# Designing a nanobody against a Rhizoctonia solani inhibitor I9 domain

The site on this inhibitor I9 domain-containing protein from Rhizoctonia solani poses a mixed chemical problem. Aliphatic and aromatic side chains lie among acidic residues and loop backbone, so a binder must cover greasy surface without stranding polar groups. All structures and outcomes here are computed, not measured.

Target sequence: MSESSTVPILRSPENTIPNQYLVMLKDHGDLASHLAWLQQRDSTLDGEPPKCKVIHQFEQVYKGYAAVLTKPVLEDLTKRDDVESIAEDSRPSW

Starting nanobody (VHH): QVQLQESGGGLVQPGGSLRLSCAASGDISSIIILGWYRQSPGKQRELVATIFAGGGTAHVYSVKGRFTISRENAKNAWYLQMNSLKPEDTGVYYCHALLGTYQYSWGQGTQVTVSS

Predicted starting complex, target first:
């Protein structure tokens, strides 16, 4: 039985914004240190799309951010100890 | 603008259950995250649970396994089901919405008291 601890990517059934995600940190996580890691992890190769871009940081309500993320960075985020949840950003049709 | 109103709070015995409701009005389609927070007297407000527009949920460590956030298919109401309640869960519970513009909206709060 595997006890692999990865954070699932919560999918939206409709109206997703391509490559855009909401990331929520655990209470013990440090947003500034996390974002520094994100910037360092991100990389640009010739012919590659632009690297990750943080769109908005959430400071008053919960510890997290909205960002454009590449697939490799997204995969690494699912493995981080300080991440509580990751969800596809969307324009809901409630 | 979105307006939020909590309901369903009350007095309950330890081990009991309550279901809180968050009713939303206004530009409801703009909500991308709804969260439940609680605040005990003399303590900082803490996040309890969140639900994303896509239906996924997250819960903070202290309530994991006991509380469940959900939404009704009609999309005008969200719920916090609270089971196995403890005196430590006593506080004012607020719902909170993050909009697609990344602005916030808060409810007025509903009191939950867990005591025998």
């Amino acid at each position: 039985m595997s006890e692999s601890s990865t954070v699932p990517i919560l999918r939206s059934p409709e109206n997703t914004i391509p490559n855009q995600y909401l990331v929520m940190l655990k209470d013990h996580g440090d947003l500034a240190s996390h974002l520094a890691w994100l910037q360092q992890r991100d990389s640009t190769l010739d012919g590659e799309p632009p690297k990750c871009k943080v769109i908005h940081q959430f400071e008053q309500v919960y510890k997290g951010y909205a960002a454009v993320l590449t697939k490799p960075v997204l995969e690494d985020l699912t493995k981080r100890d300080d991440v509580e949840s990751i969800a596809e950003d969307s324009r809901p049709s409630w | 603008q979105v307006q939020l109103q909590e309901s369903g709070g009350g007095l309950v015995q330890p081990g009991g259950s309550l279901r809180l409701s968050c009713a939303a009005s206004g530009d409801i389609s703009s909500i991308i995250i709804l969260g439940w927070y609680r605040q005990s007297p003399g303590k900082q407000r803490e996040l309890v649970a969140t639900i994303f527009a896509g239906g996924g949920t997250a819960h903070v460590y202290s309530v994991k396994g006991r509380f469940t956030i959900s939404r009704e298919n009609a999309k005008n109401a969200w719920y916090l089901q609270m089971n196995s309640l403890k005196p430590e869960d006593t506080g004012v519970y607020y719902c909170h919405a993050l909009l697609g513009t990344y602005q916030y909206s808060w409810g007025q709060g509903t009191q939950v008291t867990v005591s025998s």

Numbering is sequential along each chain, with no antibody scheme applied. Every change is to the binder, and each variant is compared with the reference, the best design up to that point.

## CDR2 and CDR1 at the rim

The first variant makes G54S in CDR2, where the glycine only grazes target R11, S12 and P13. The change is predicted to be harmless but is not kept. The serine rests against target S12 and binder G100 gains a backbone hydrogen bond to target R91, with no evident benefit.

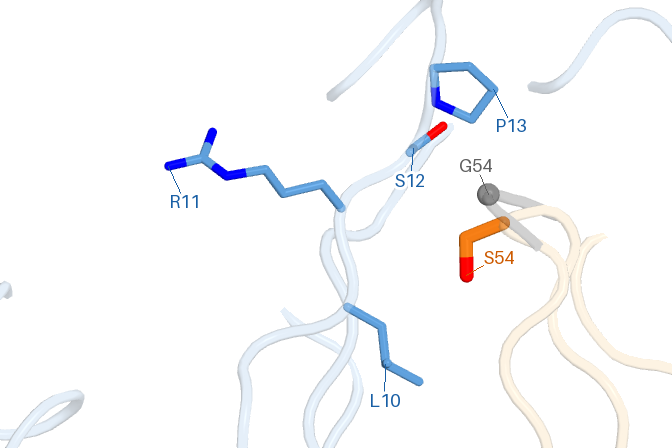
G54S beside target L10, R11, S12 and P13, with the old side chain gray, the new one orange and target residues blue. These views use one predicted model apiece and draw its polar contacts as dashes; the text follows the consensus of the predictions, so the two can differ.

A58V enlarges a CDR2 alanine that skims target E84 and S85. The modelled interface holds level, and the reference stands. Valine contacts both residues more fully, but a hydrocarbon probably has little to offer these polar side chains.

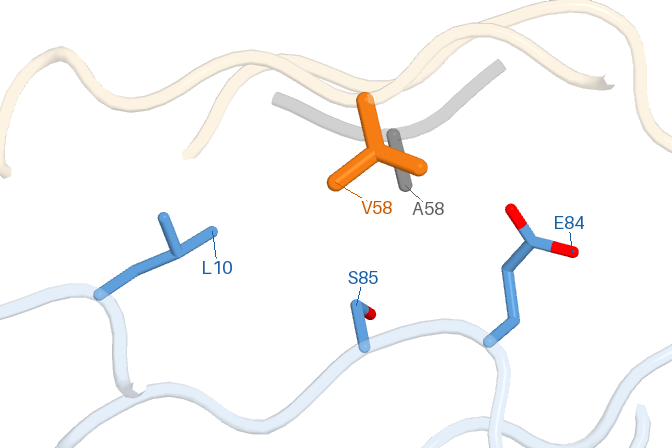
A58V with target L10, E84 and S85.

Next come I31T, G54D and T57W together. In CDR1, I31 makes a backbone hydrogen bond to target W94; in CDR2, G54 lies near target R11 to P13 and T57 brushes target L10. This variant is expected to be a weaker binder and is dropped. It has no reliable placement on the target, and the loss cannot be assigned to any one change.

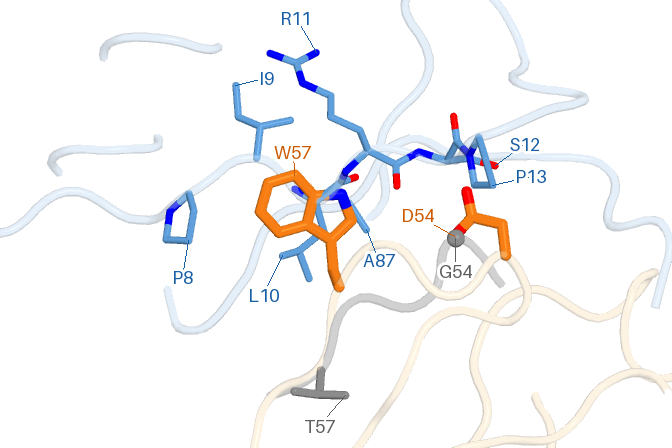
T57W and G54D laid onto the reference pose, near target P8 to P13 and A87.

I28D puts a charge on a CDR1 residue that lightly touches target W94. The predicted effect is neutral, so I28 stays. The aspartate finds no lasting partner. Binder I31 and A53 lose contact with W94 while S29 gains it, perhaps in compensation.

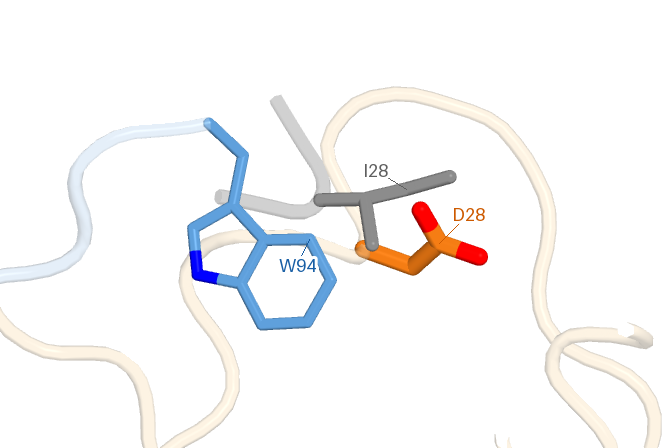
I28D and target W94.

## CDR3 and the target loop around V61

H96T replaces a CDR3 histidine that lies against target V61. The modelled interface improves, and this becomes the reference. Threonine retains V61 and also contacts target Y62, hydrogen bonding to it through both backbone and side chain. Binder G35 adds its own backbone bond to Y62. The smaller polar residue seems to let the tyrosine settle in, outweighing some contacts lost by binder I32 and Y102.

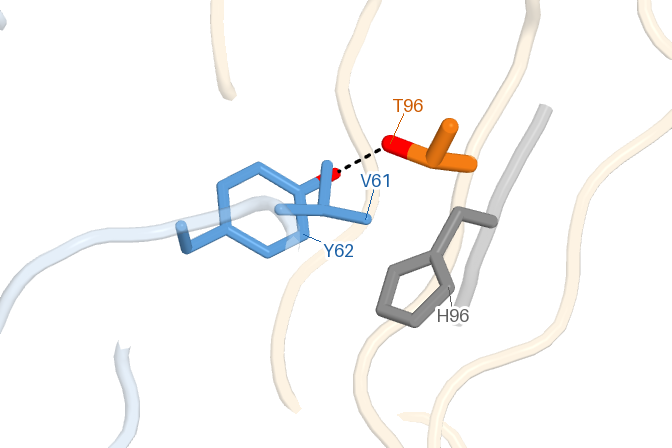
H96T with target V61 and Y62.

Y104S shortens a CDR3 tyrosine that covers target Q60, V61 and Y62 and hydrogen bonds to the backbone of Q60 and Y62. The change is predicted to be helpful and is carried forward. Serine keeps only the V61 contact, so the contacts alone do not explain the gain. The large ring may have been crowding the loop.

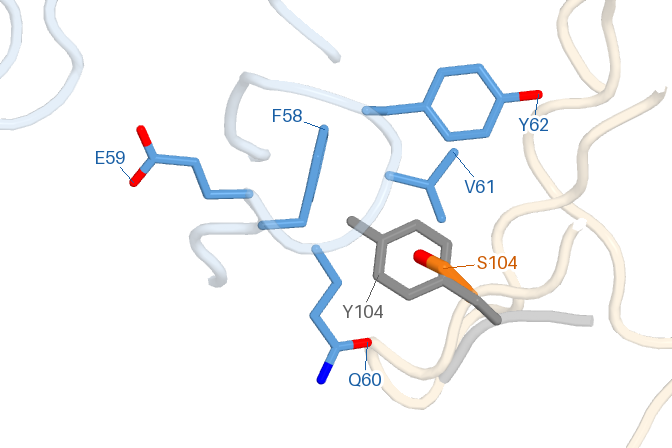
Y104S beside the target stretch from F58 to Y62.

A97N alters a CDR3 alanine at the fringe of target Y62. The modelled interface deteriorates sharply, leaving no dependable binding geometry, and A97 is retained. This position probably points into the nanobody's core, where a larger polar group could disturb its neighbor T96.

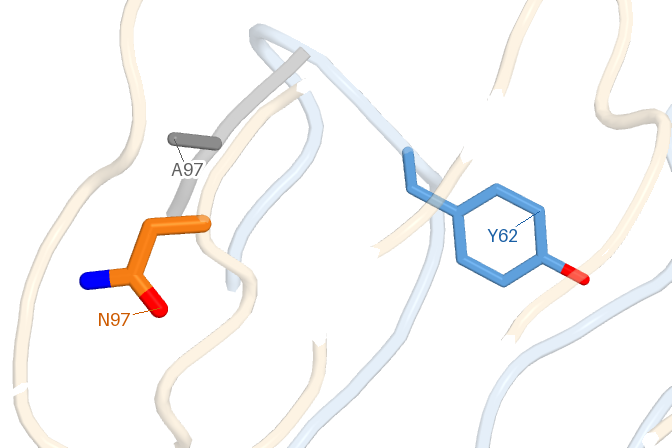
A97N near target Y62.

L98F swaps an aromatic ring for the CDR3 leucine that sits against target F58 and Y62. The variant is expected to be a much weaker binder and is discarded. Phenylalanine touches the same residues, but binder T96 loses its backbone bond to Y62, and binder F52 leaves target L22 and M24. Although binder Y102 gains hydrogen bonds, the ring appears too bulky to preserve the fit.

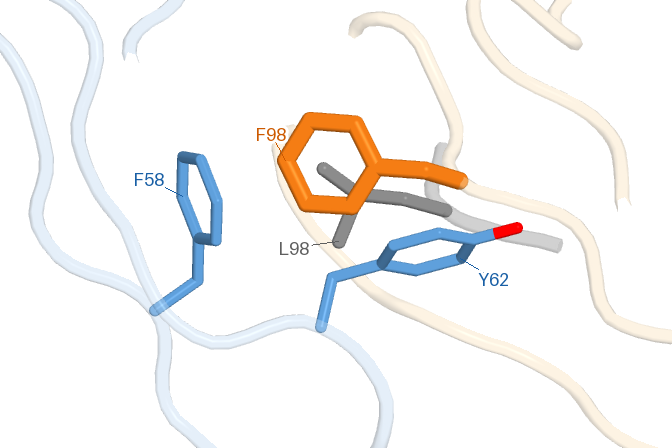
L98F with target F58 and Y62.

## CDR1 and CDR3 along the flanks of the site

L34Y changes a CDR1 leucine in contact with target W94. It is predicted to make little difference and is not adopted. The tyrosine only brushes target Y62. Binder I31 and R71 lose side-chain contact with W94, possibly offset by binder Y102 bonding to target Q20 and D89.

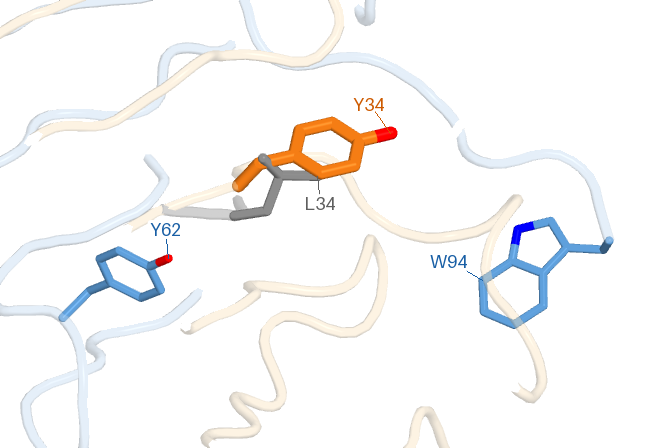
L34Y with target Y62 and W94.

S30A removes the hydroxyl from a CDR1 serine that grazes target P92. The modelled interface is essentially unchanged, as is the reference. Alanine makes no persistent contact, suggesting that the hydroxyl contributes little.

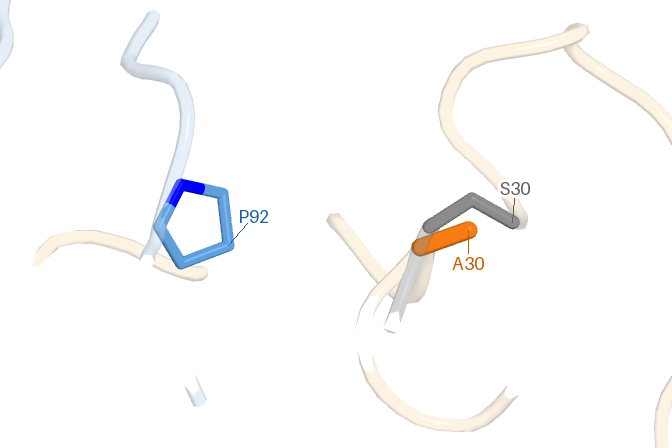
S30A near target P92.

S29Q, I31R and A97I arrive together. Binder S29 skims target P92 and W94, I31 rests on W94, and A97 borders target Y62. The combination is predicted to be very harmful and is set aside. No convincing complex emerges. Enlarging position 97 is a suspect, given A97N, but so is a charge against the tryptophan, and the effects cannot be separated.

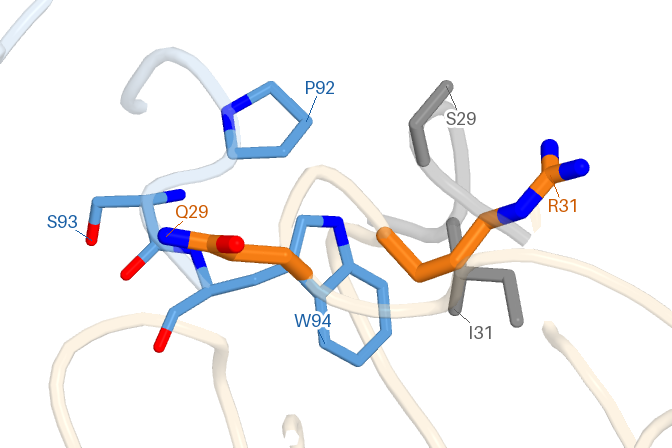
I31R and S29Q laid onto the reference pose, beside target P92, S93 and W94.

S104M lengthens the serine that touches target V61. The modelled interface deteriorates, so serine remains. Methionine reaches target F58, V61 and Y62, but binder Y37 loses its bond to the V61 backbone, and binder L47 its backbone bond to target D27. As with tyrosine, bulk here seems to cost more than its added contact repays.

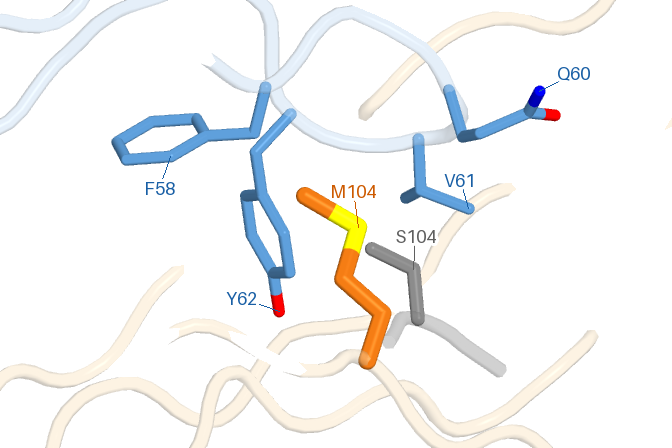
S104M with target F58, Q60, V61 and Y62.

Q103E charges a CDR3 glutamine that has no regular target partner. The change is predicted to be harmless and is not taken up. Glutamate also stays clear of the target, probably facing solvent.

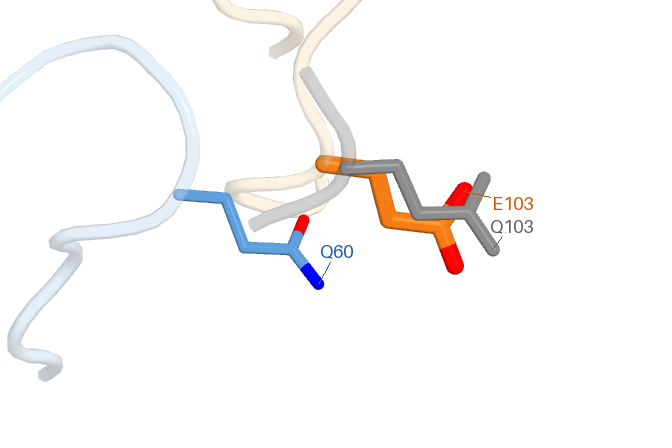
Q103E and target Q60.

The next variant combines I32K, G100S and T101N. I32 in CDR1 leans on target P92, while G100 and T101 in CDR3 make no sustained contact. It is expected to be a stronger binder, and all three changes enter the reference. Lysine keeps P92, forms a salt bridge with target D89 and hydrogen bonds to the backbone of target S90. S100 and N101 remain unengaged. The lysine is the likeliest contributor, its long stem suiting the proline and its charge the aspartate, but no variant isolates it.

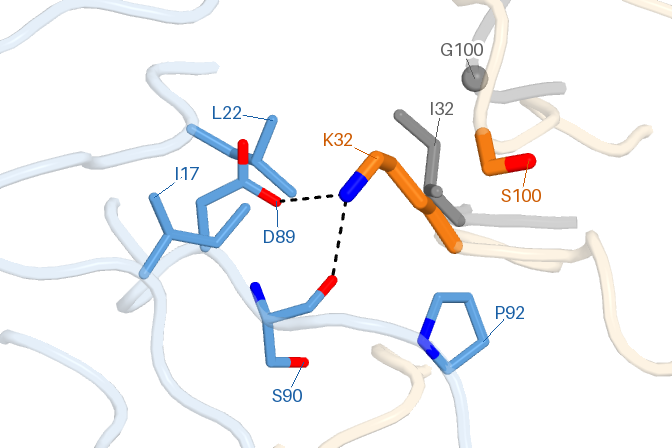
I32K and G100S with target I17, L22, D89, S90 and P92.

L34G strips away a side chain that now only skirts target Y62. The modelled interface stays about level, and leucine is kept. Glycine lies loosely near target Y62 and W94, while binder contacts around target P92 and W94 reshuffle. With tyrosine also tolerated, position 34 seems to matter little to the interface.

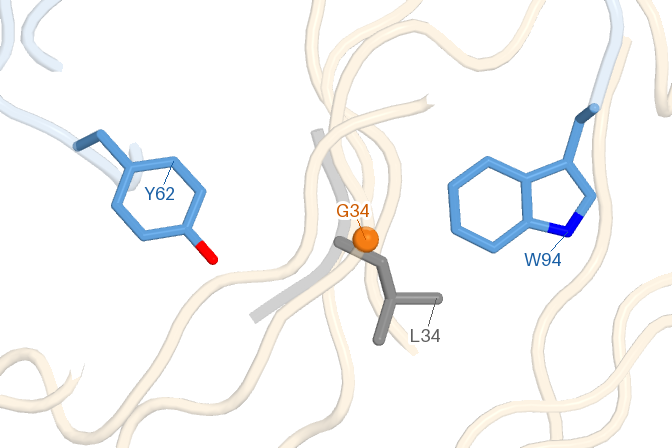
L34G with target Y62 and W94.

## The E84 edge and the CDR3 face

A58H replaces the CDR2 alanine, here in faint contact with target S85. The modelled interface improves, giving a new reference. Histidine lies against target E84 and S85 and hydrogen bonds to both the side chain and backbone of E84. Binder A97 also gains a backbone bond to target Y62. Since valine touched the same pair without benefit, hydrogen bonding probably makes the difference.

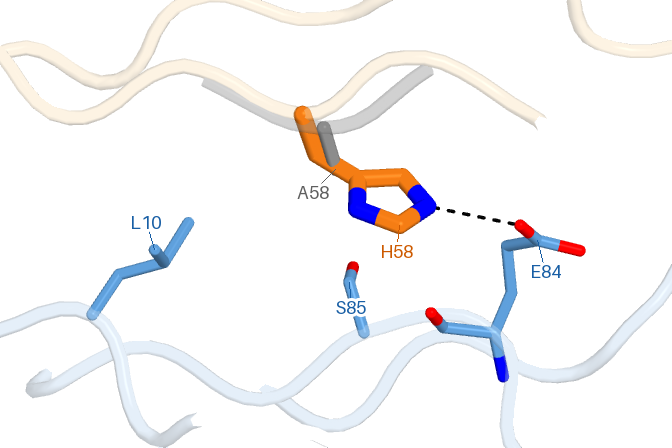
A58H with target L10, E84 and S85.

Q103E is tried again on this reference, where the glutamine is still free of the target. The prediction is again neutral, and Q103 stays. The glutamate finds no partner here either.

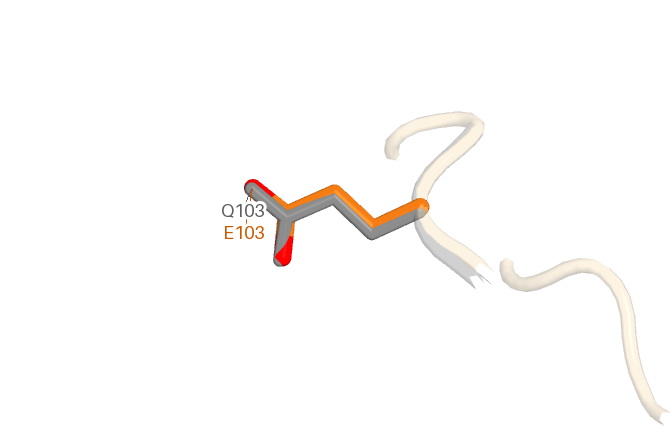
Q103E, with no target residue close enough to be drawn.

H58A, T96H and S104Y together restore starting residues. H58 bonds to target E84, T96 bonds to target Y62, and S104 touches target V61. The variant is expected to be a far weaker binder and is not kept. A58 loses E84, H96 keeps a side-chain bond to Y62 but not the backbone one, and Y104 contacts only V61. The bonds from binder G35 to Y62, and from binder Y37 and R45 to the V61 backbone, also vanish. This agrees with the earlier single changes, though their shares of the loss are unknown.

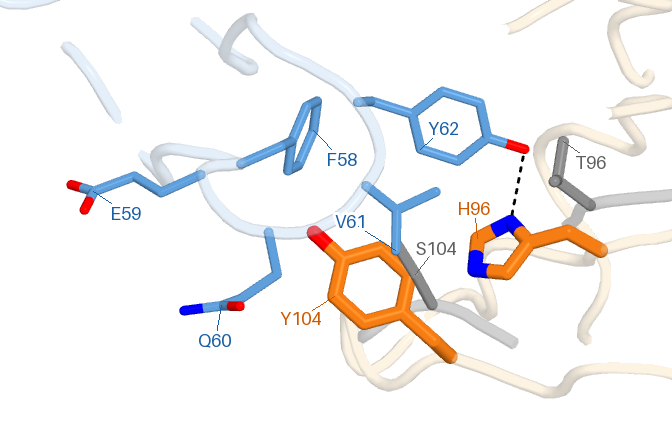
T96H and S104Y beside target F58 to Y62.

## The whole interface

The best design is the reference established by A58H. It carries I32K, A58H, H96T, G100S, T101N and Y104S, has a confidently modelled interface, and is expected to be a much stronger binder than the starting nanobody.

Final sequence: QVQLQESGGGLVQPGGSLRLSCAASGDISSIKILGWYRQSPGKQRELVATIFAGGGTHHVYSVKGRFTISRENAKNAWYLQMNSLKPEDTGVYYCTALLSNYQSSWGQGTQVTVSS

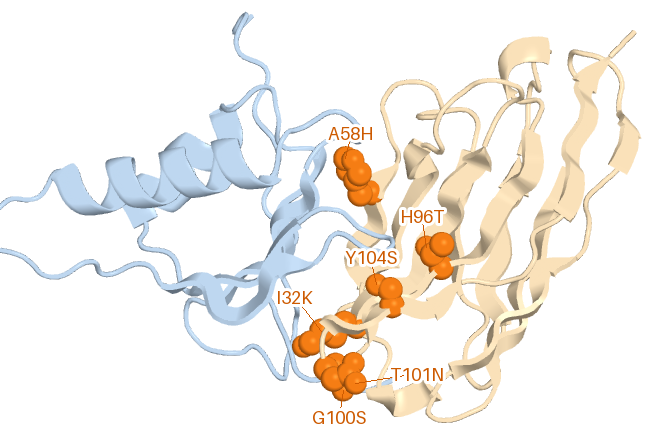
The final complex, with the target pale blue, the binder pale orange and side chains that differ from the start as orange spheres.

## What this target wants

The predictions favor a close, uncrowded fit around target V61 and Y62. That means a small hydrogen-bonding threonine at binder 96, alanine at 97, leucine at 98 and serine at 104, with binder G35, Y37 and R45 bonding to the same loop.

At the acidic edges, they favor polar partners: histidine at binder 58 for target E84 and, less certainly, lysine at binder 32 for target D89. Hydrophobic cover comes from binder I33 and F52 on target L22, Y102 on target H56, F58 and A66, and I31, A53 and W78 on target W94. These belong to the final model, but none was changed alone.

Binder positions 28, 30, 34, 54 and 103 tolerate the single changes tried, without predicted gain. The changes to avoid are asparagine at 97, phenylalanine at 98, and methionine or tyrosine at 104. Around the V61 loop, the predictions favor preserving the hydrogen-bond network over adding bulk.